Biochemist: The target is a prophage regulatory protein from Pseudomonadota.

Its sequence is: MAEQLRYFLRLPKVIALSGRSRSWIYEAIRRGEFPAPISIGARSVAWTEQSIAEWQARCIEQSRKMAGGAQS

The starting nanobody, numbered sequentially like the target, is: QLQLQESGPGLVKPSETLSLTCTVSGGSISSRGYLWSWIRQPPGKGLEWIGHITELGNTYYNPSLKNRVTISVDTSKNQFSLKLSSVTAADTAVYYCARIDLEEGLENSRGQGTLVTVSS

Predicted structure:
């Protein structure tokens, strides 16, 4: 697997990509239910694109399971 | 204003546990919107993020260290701490505690740092 260039994401982009409010994100981080940003040097933090993508994938997988479970 | 101070032993024997405490003053660890962080810099190398903790005690760890790291918080003492188990010479570094402001996306306070040497 070749690594590709990845974006570091700041909060406005994370809001957009997650479809969640700022307040929801803060609370979910506090509860351990949403990825936290990492240090990227120069006293800055950002989310890795992978962490957000993994969260999105979990949400999609859970939605399919609920739909399939509802059919059972 | 807000100040962070690392404390703990500066010398740790191989295979033992490194233990540090960060004491927060000029602000409250219970304030919302922040992460409380440990980072380190091995000699001649860049900064390495160790992990974060929230004021509720939920932790996020660097996957490369995750099996050896425990971060805890004691809001009544306004402190958070680091334990790193099974240390080797590779764990020799300057260790810093820091506060991350989630709104700004910035580490807006960092301690002075404390050197921890792993040596027989």

Structural biologist: The structures and binding effects are all computed, not measured, and may be mistaken.

Biochemist: What happens with binder Gly105 to Ser, in the CDR3 loop?

Structural biologist: The glycine makes a backbone-to-backbone hydrogen bond with target Val45. The mutation is predicted to be neutral, so glycine stays. Serine loses that bond and only grazes target Arg43, while binder Glu104 gains a salt bridge to target Arg10 and a bond to the Val45 backbone. Those gains may offset the losses.

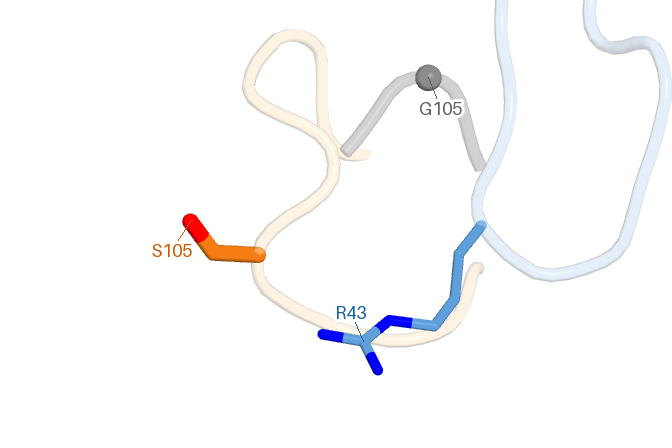
Binder Gly105 to Ser near target Arg43, with the old binder laid onto the new pose, the old residue gray, the new one orange and target residues blue. Each close-up shows one of several predicted models, with close polar atoms joined by dashes; the description keeps to bonds found in a majority of the models.

Biochemist: And binder Tyr60 to His, in CDR2?

Structural biologist: The tyrosine hydrogen-bonds to the backbone of target Ile29 and Phe34 and rests against Ile29, Pro35 and Ala36. Predicted affinity is about the same, and the mutation is not kept. Histidine holds no stable contact, though binder Leu47 now meets target Ala42, which might compensate.

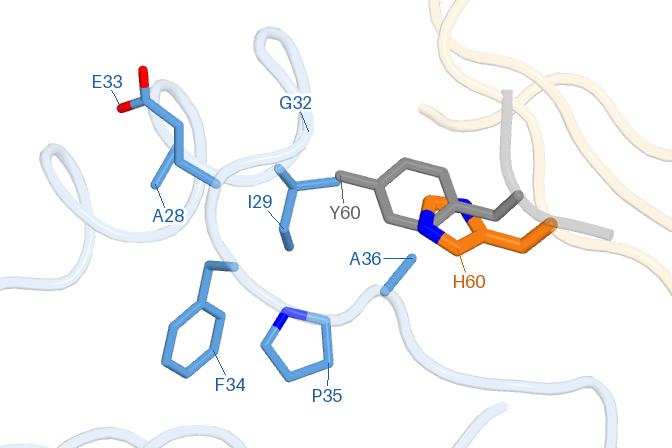
Binder Tyr60 to His, with target Ile29, Phe34, Pro35 and Ala36.

Biochemist: What about binder Tyr60 to Asp?

Structural biologist: This swaps the ring lying on target Ile29, Pro35 and Ala36 for a short acid. The mutant performs comparably in silico, and tyrosine remains. Aspartate finds no lasting partner, and binder Leu47 again reaches target Ala42. Despite its contacts, the tyrosine appears dispensable.

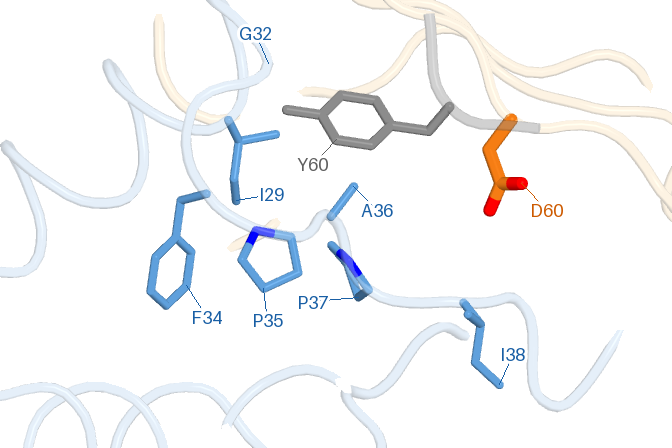
Binder Tyr60 to Asp, with target Ile29 and the stretch from Phe34 to Ile38.

Biochemist: How does binder Glu107 to Asp fare?

Structural biologist: This CDR3 glutamate holds target Arg43 through packing, a salt bridge and a bond between backbones. The mutant is less likely to bind, by the model, and is dropped. Its placement is too uncertain to read contacts from. Since the charge is preserved, I suspect the shorter reach matters.

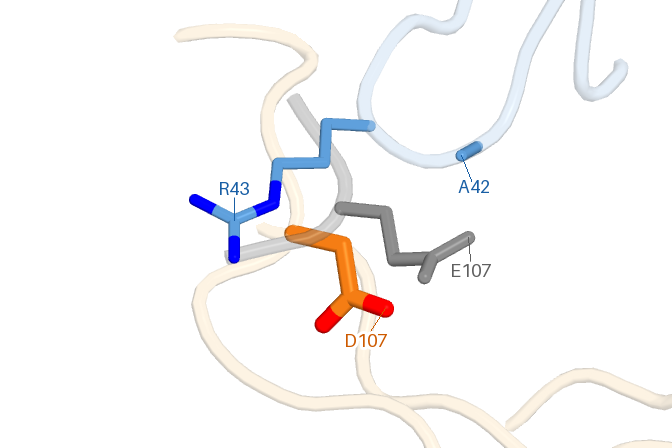
Binder Glu107 to Asp, with target Ala42 and Arg43.

Biochemist: And its neighbor in the binder, Leu106 to Trp?

Structural biologist: The leucine sits against target Ser44. There is no clear predicted gain or loss, so leucine stays. Tryptophan leans on target Arg43 instead, apparently trading one contact for another of similar worth.

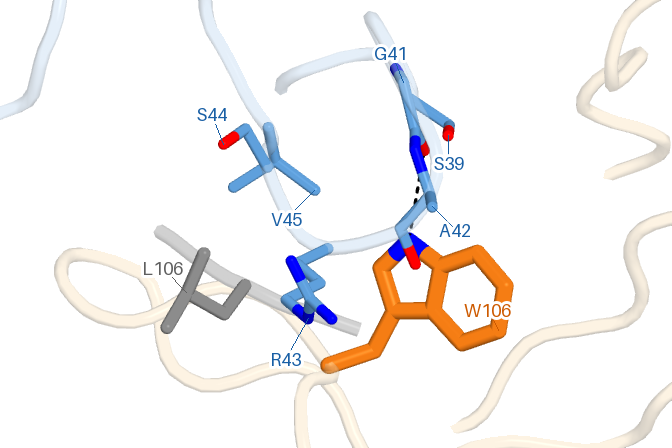
Binder Leu106 to Trp, among target residues including Arg43, Ser44 and Val45.

Biochemist: What does binder Glu55 to Trp do?

Structural biologist: In CDR2, Glu55 lies against target Arg30 and forms a salt bridge with it. The mutation is predicted to be deleterious and is discarded. No reliable binding arrangement emerges. Losing the charge that complements the arginine could be responsible, as could the bulk of the indole ring.

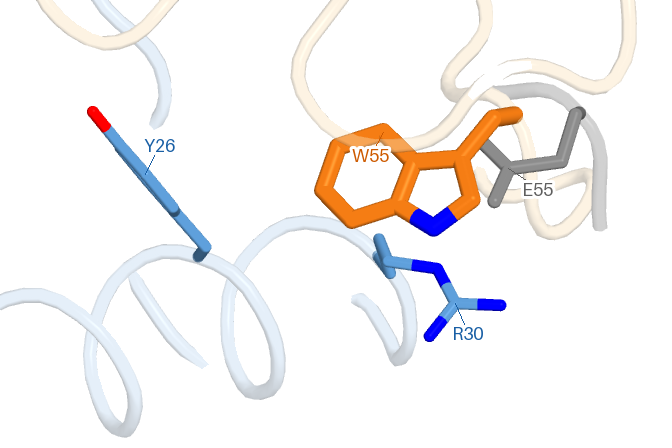
Binder Glu55 to Trp, laid onto the earlier design's pose, with target Tyr26 and Arg30.

Biochemist: What about binder Gly105 to His?

Structural biologist: The glycine's contact is its backbone bond with target Val45. Predicted affinity hardly moves, and glycine is retained. Histidine preserves that bond, touches target Arg10 and Leu11, and hydrogen-bonds to the Leu11 backbone. There seems to be room for a side chain, but the contacts don't explain why this one brings no benefit.

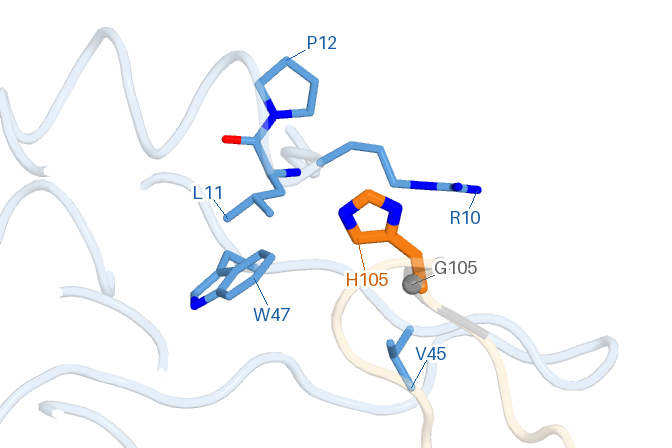
Binder Gly105 to His, with target Arg10, Leu11, Pro12, Val45 and Trp47.

Biochemist: And binder Glu107 to Gly?

Structural biologist: That removes the side chain paired with target Arg43. The mutant underperforms in silico, so glutamate stays. The model cannot place this binder with confidence. Taken with the aspartate result, it suggests that the position needs glutamate's length, probably along with its charge.

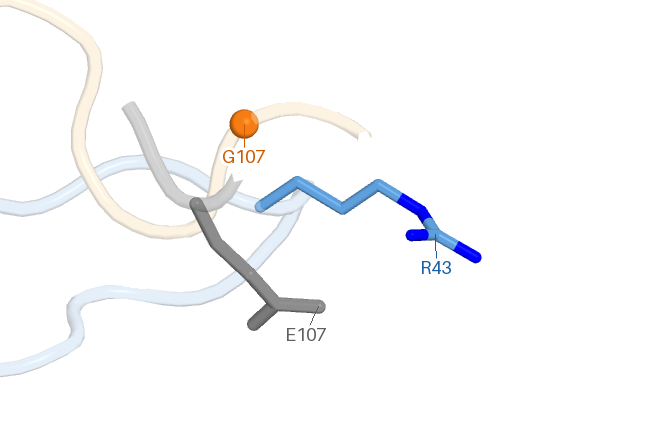
Binder Glu107 to Gly, laid onto the earlier design's pose, with target Arg43.

Biochemist: What follows from binder Leu102 to Asp?

Structural biologist: This CDR3 leucine nestles against target Tyr26 and Ile29, on a helix, and Pro37, in a loop. The result is a predicted loss, and leucine is kept. There is no dependable pose to inspect, but the patch is largely nonpolar, and burying a carboxylate there would probably strip away its water without offering a partner.

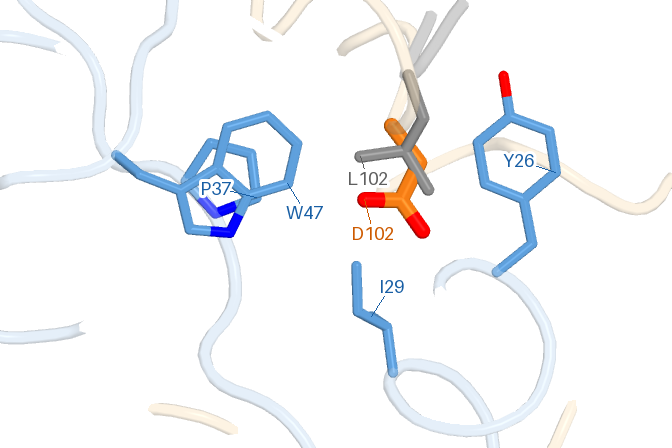
Binder Leu102 to Asp, laid onto the earlier design's pose, with target Tyr26, Ile29, Pro37 and Trp47.

Biochemist: How about binder Glu104 to Phe?

Structural biologist: This CDR3 glutamate only brushes target Arg10. The mutation is predicted to be neutral and is not adopted. Phenylalanine makes equally marginal contact with target Tyr26, so the position probably lies at the rim, where a ring has little to bury itself against.

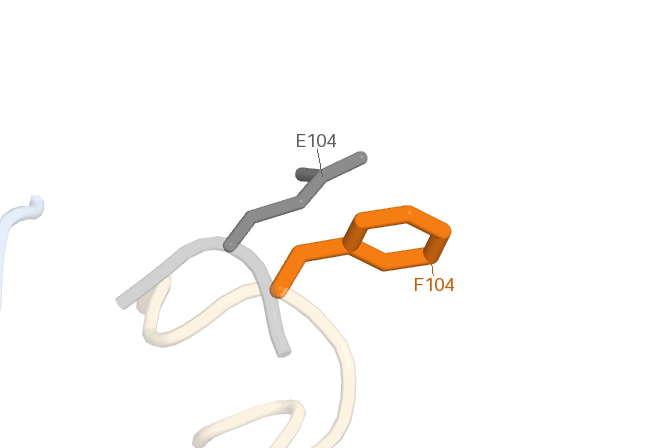
Binder Glu104 to Phe, with no target residue close enough to be drawn.

Biochemist: And binder Tyr60 to Phe?

Structural biologist: The tyrosine bonds to the backbone of target Ile29 and Phe34, and this mutation deletes its hydroxyl. The mutant is about as likely to bind, by the model, so tyrosine stays. The ring still covers target Ile29, Pro35 and Ala36 without the hydrogen bonds, which suggests they add little.

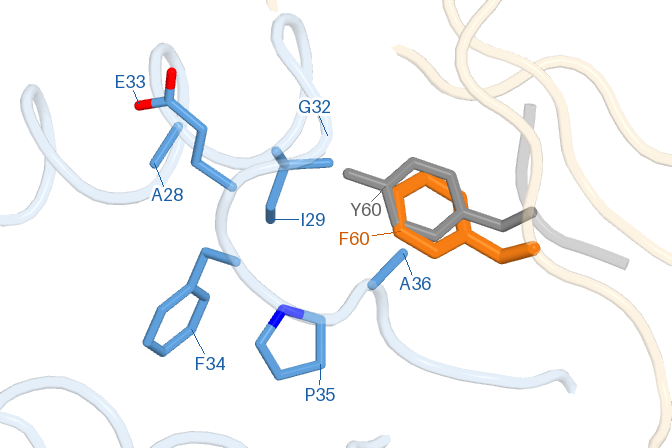
Binder Tyr60 to Phe, with target Ile29, Phe34, Pro35 and Ala36.

Biochemist: What does binder Glu103 to Gln do?

Structural biologist: Glu103, in CDR3, lies along target Arg22, forms a salt bridge with it and hydrogen-bonds to target Tyr26. Predicted affinity is essentially unchanged, and glutamate remains. Glutamine keeps only a glancing contact with Tyr26. Perhaps those polar interactions are worth little more than the ones with water that replace them.

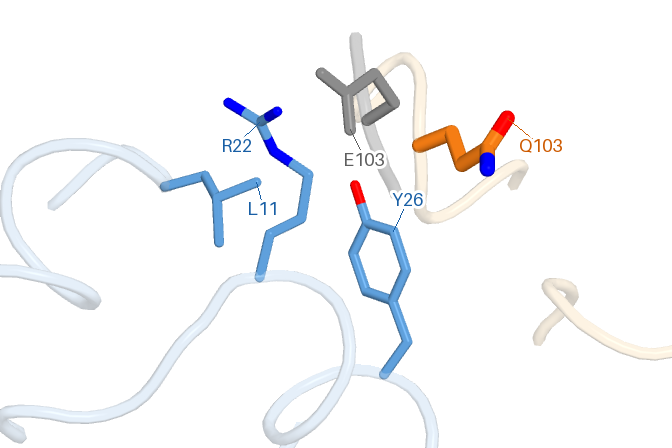
Binder Glu103 to Gln, with target Leu11, Arg22 and Tyr26.

Biochemist: And binder Glu103 to Phe?

Structural biologist: The same links to target Arg22 and Tyr26 are at stake. The mutant roughly ties the best design so far in silico and is set aside. Phenylalanine rests on Tyr26 and bonds to Arg22 through its backbone, while binder Gly105 loses its bond to target Val45. Again, this salt bridge looks optional.

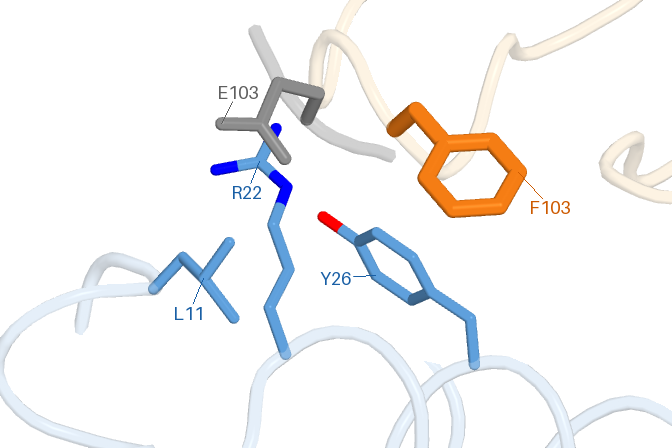
Binder Glu103 to Phe, with target Leu11, Arg22 and Tyr26.

Biochemist: How does binder Glu55 to Asp fare?

Structural biologist: This shortens the acid that touches and pairs with target Arg30. It brings a predicted gain, and the mutant becomes the best design so far. Aspartate keeps both the packing and the salt bridge. Elsewhere, binder Leu47 meets target Ala42 and Arg43, and the binder's Glu104 backbone bonds to target Arg10, while contacts with target Phe34, Pro37 and Ile38 are lost. A shorter acid may give up less flexibility to hold the arginine, though the contacts don't settle the cause.

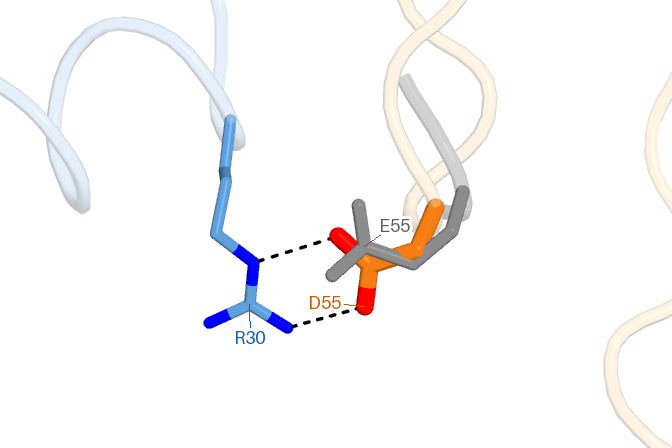
Binder Glu55 to Asp, with target Arg30.

Biochemist: With Asp55 carried forward, what about binder Gly105 to Val?

Structural biologist: The glycine still has its backbone bond to target Val45. Predicted affinity is much higher, making this the best design so far. Valine gives up that bond and settles against target Trp47, and the pose shifts. Binder Trp49 regains target Ile38 and binder His52 regains the target's Pro37 backbone, while binder Leu47 loses its contacts. A compact, nonpolar side chain probably suits the tryptophan, which neither serine nor histidine engages, although those mutants lack Asp55. The shift may contribute too.

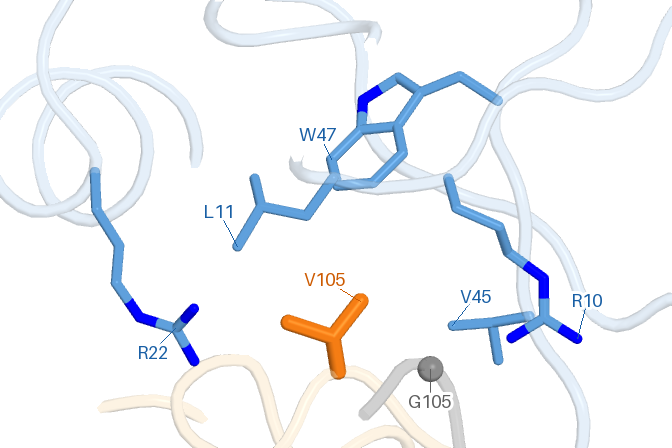
Binder Gly105 to Val, with target Arg10, Leu11, Arg22, Val45 and Trp47.

Biochemist: With Asp55 and Val105 in the binder, what does Leu56 to Tyr do?

Structural biologist: This CDR2 leucine lies against target Arg30 and Arg31. The mutation gives a large predicted loss and is rejected. Tyrosine touches the same arginines, binder Asp55 gains packing against Arg30, and binder Tyr60 loses touch with target Gly32. Such modest changes don't explain the size of the drop, though the larger, stiffer ring may fit poorly.

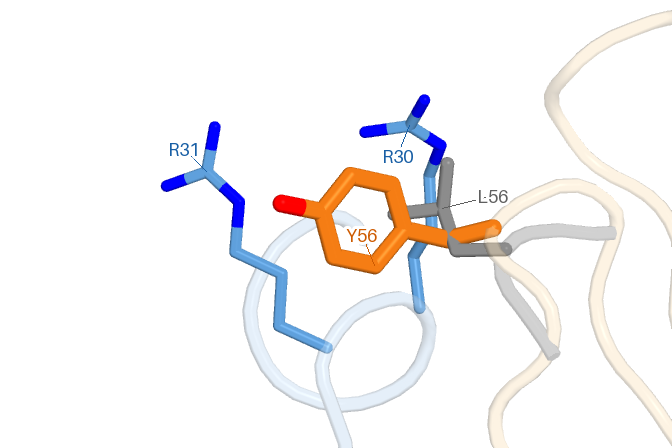
Binder Leu56 to Tyr, with target Arg30 and Arg31.

Biochemist: And binder Val105 to Lys?

Structural biologist: The valine rests on target Trp47. Predicted affinity is lower, so valine stays. Lysine leaves the tryptophan and merely skims target Arg43. Binder Ile100 loses target Val45, although binder Glu104 gains a salt bridge to target Arg10. The likely cost is lost nonpolar packing, perhaps compounded by a positive charge near the target's arginines.

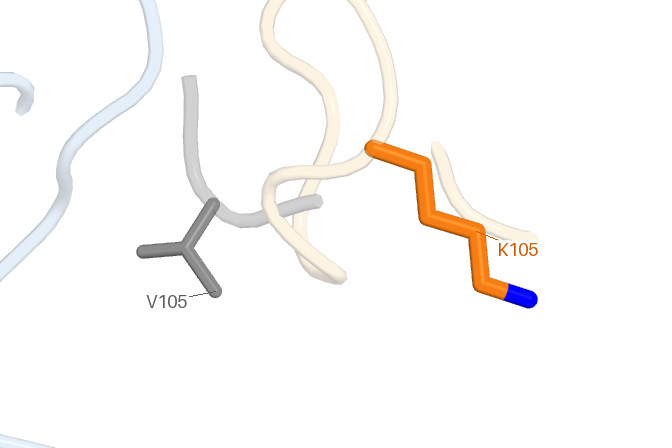
Binder Val105 to Lys, with the old binder laid onto the new pose and no target residue close enough to be drawn.

Biochemist: Which design comes out best overall?

Structural biologist: The one carrying Glu55 to Asp and Gly105 to Val. It far outperforms the starting nanobody in silico, and its interface is predicted with moderate confidence.

Its sequence is: QLQLQESGPGLVKPSETLSLTCTVSGGSISSRGYLWSWIRQPPGKGLEWIGHITDLGNTYYNPSLKNRVTISVDTSKNQFSLKLSSVTAADTAVYYCARIDLEEVLENSRGQGTLVTVSS

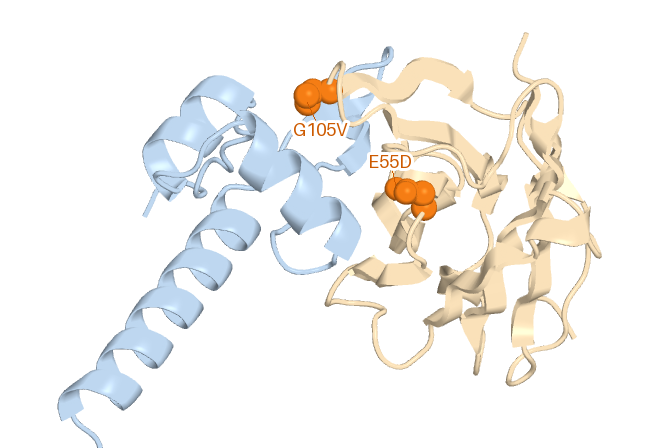
The whole final complex, with the target pale blue, the binder pale orange and the side chains of binder Asp55 and Val105 as orange spheres.

Biochemist: So what does this target want from a binder?

Structural biologist: The predictions favor nonpolar packing from CDR3, together with acids of particular lengths. Binder Leu102 covers target Tyr26 and Ile29, and binder Val105 meets target Trp47. Binder position 55 does best with a short acid, aspartate, paired with target Arg30. Binder position 107 prefers the longer glutamate, which in the final model lies against target Arg43, bonds to its backbone and hydrogen-bonds to target Ser39, though the starting salt bridge is absent. At binder position 56, leucine suits target Arg30 and Arg31 far better than tyrosine does.

In the binder, the predictions argue against charge at 102 or 105, large aromatic rings at 55 or 56, and shortening 107. Positions 60, 103, 104 and 106 tolerate the mutations tried without improving, so a residue with many modelled contacts is not necessarily one that carries the interface.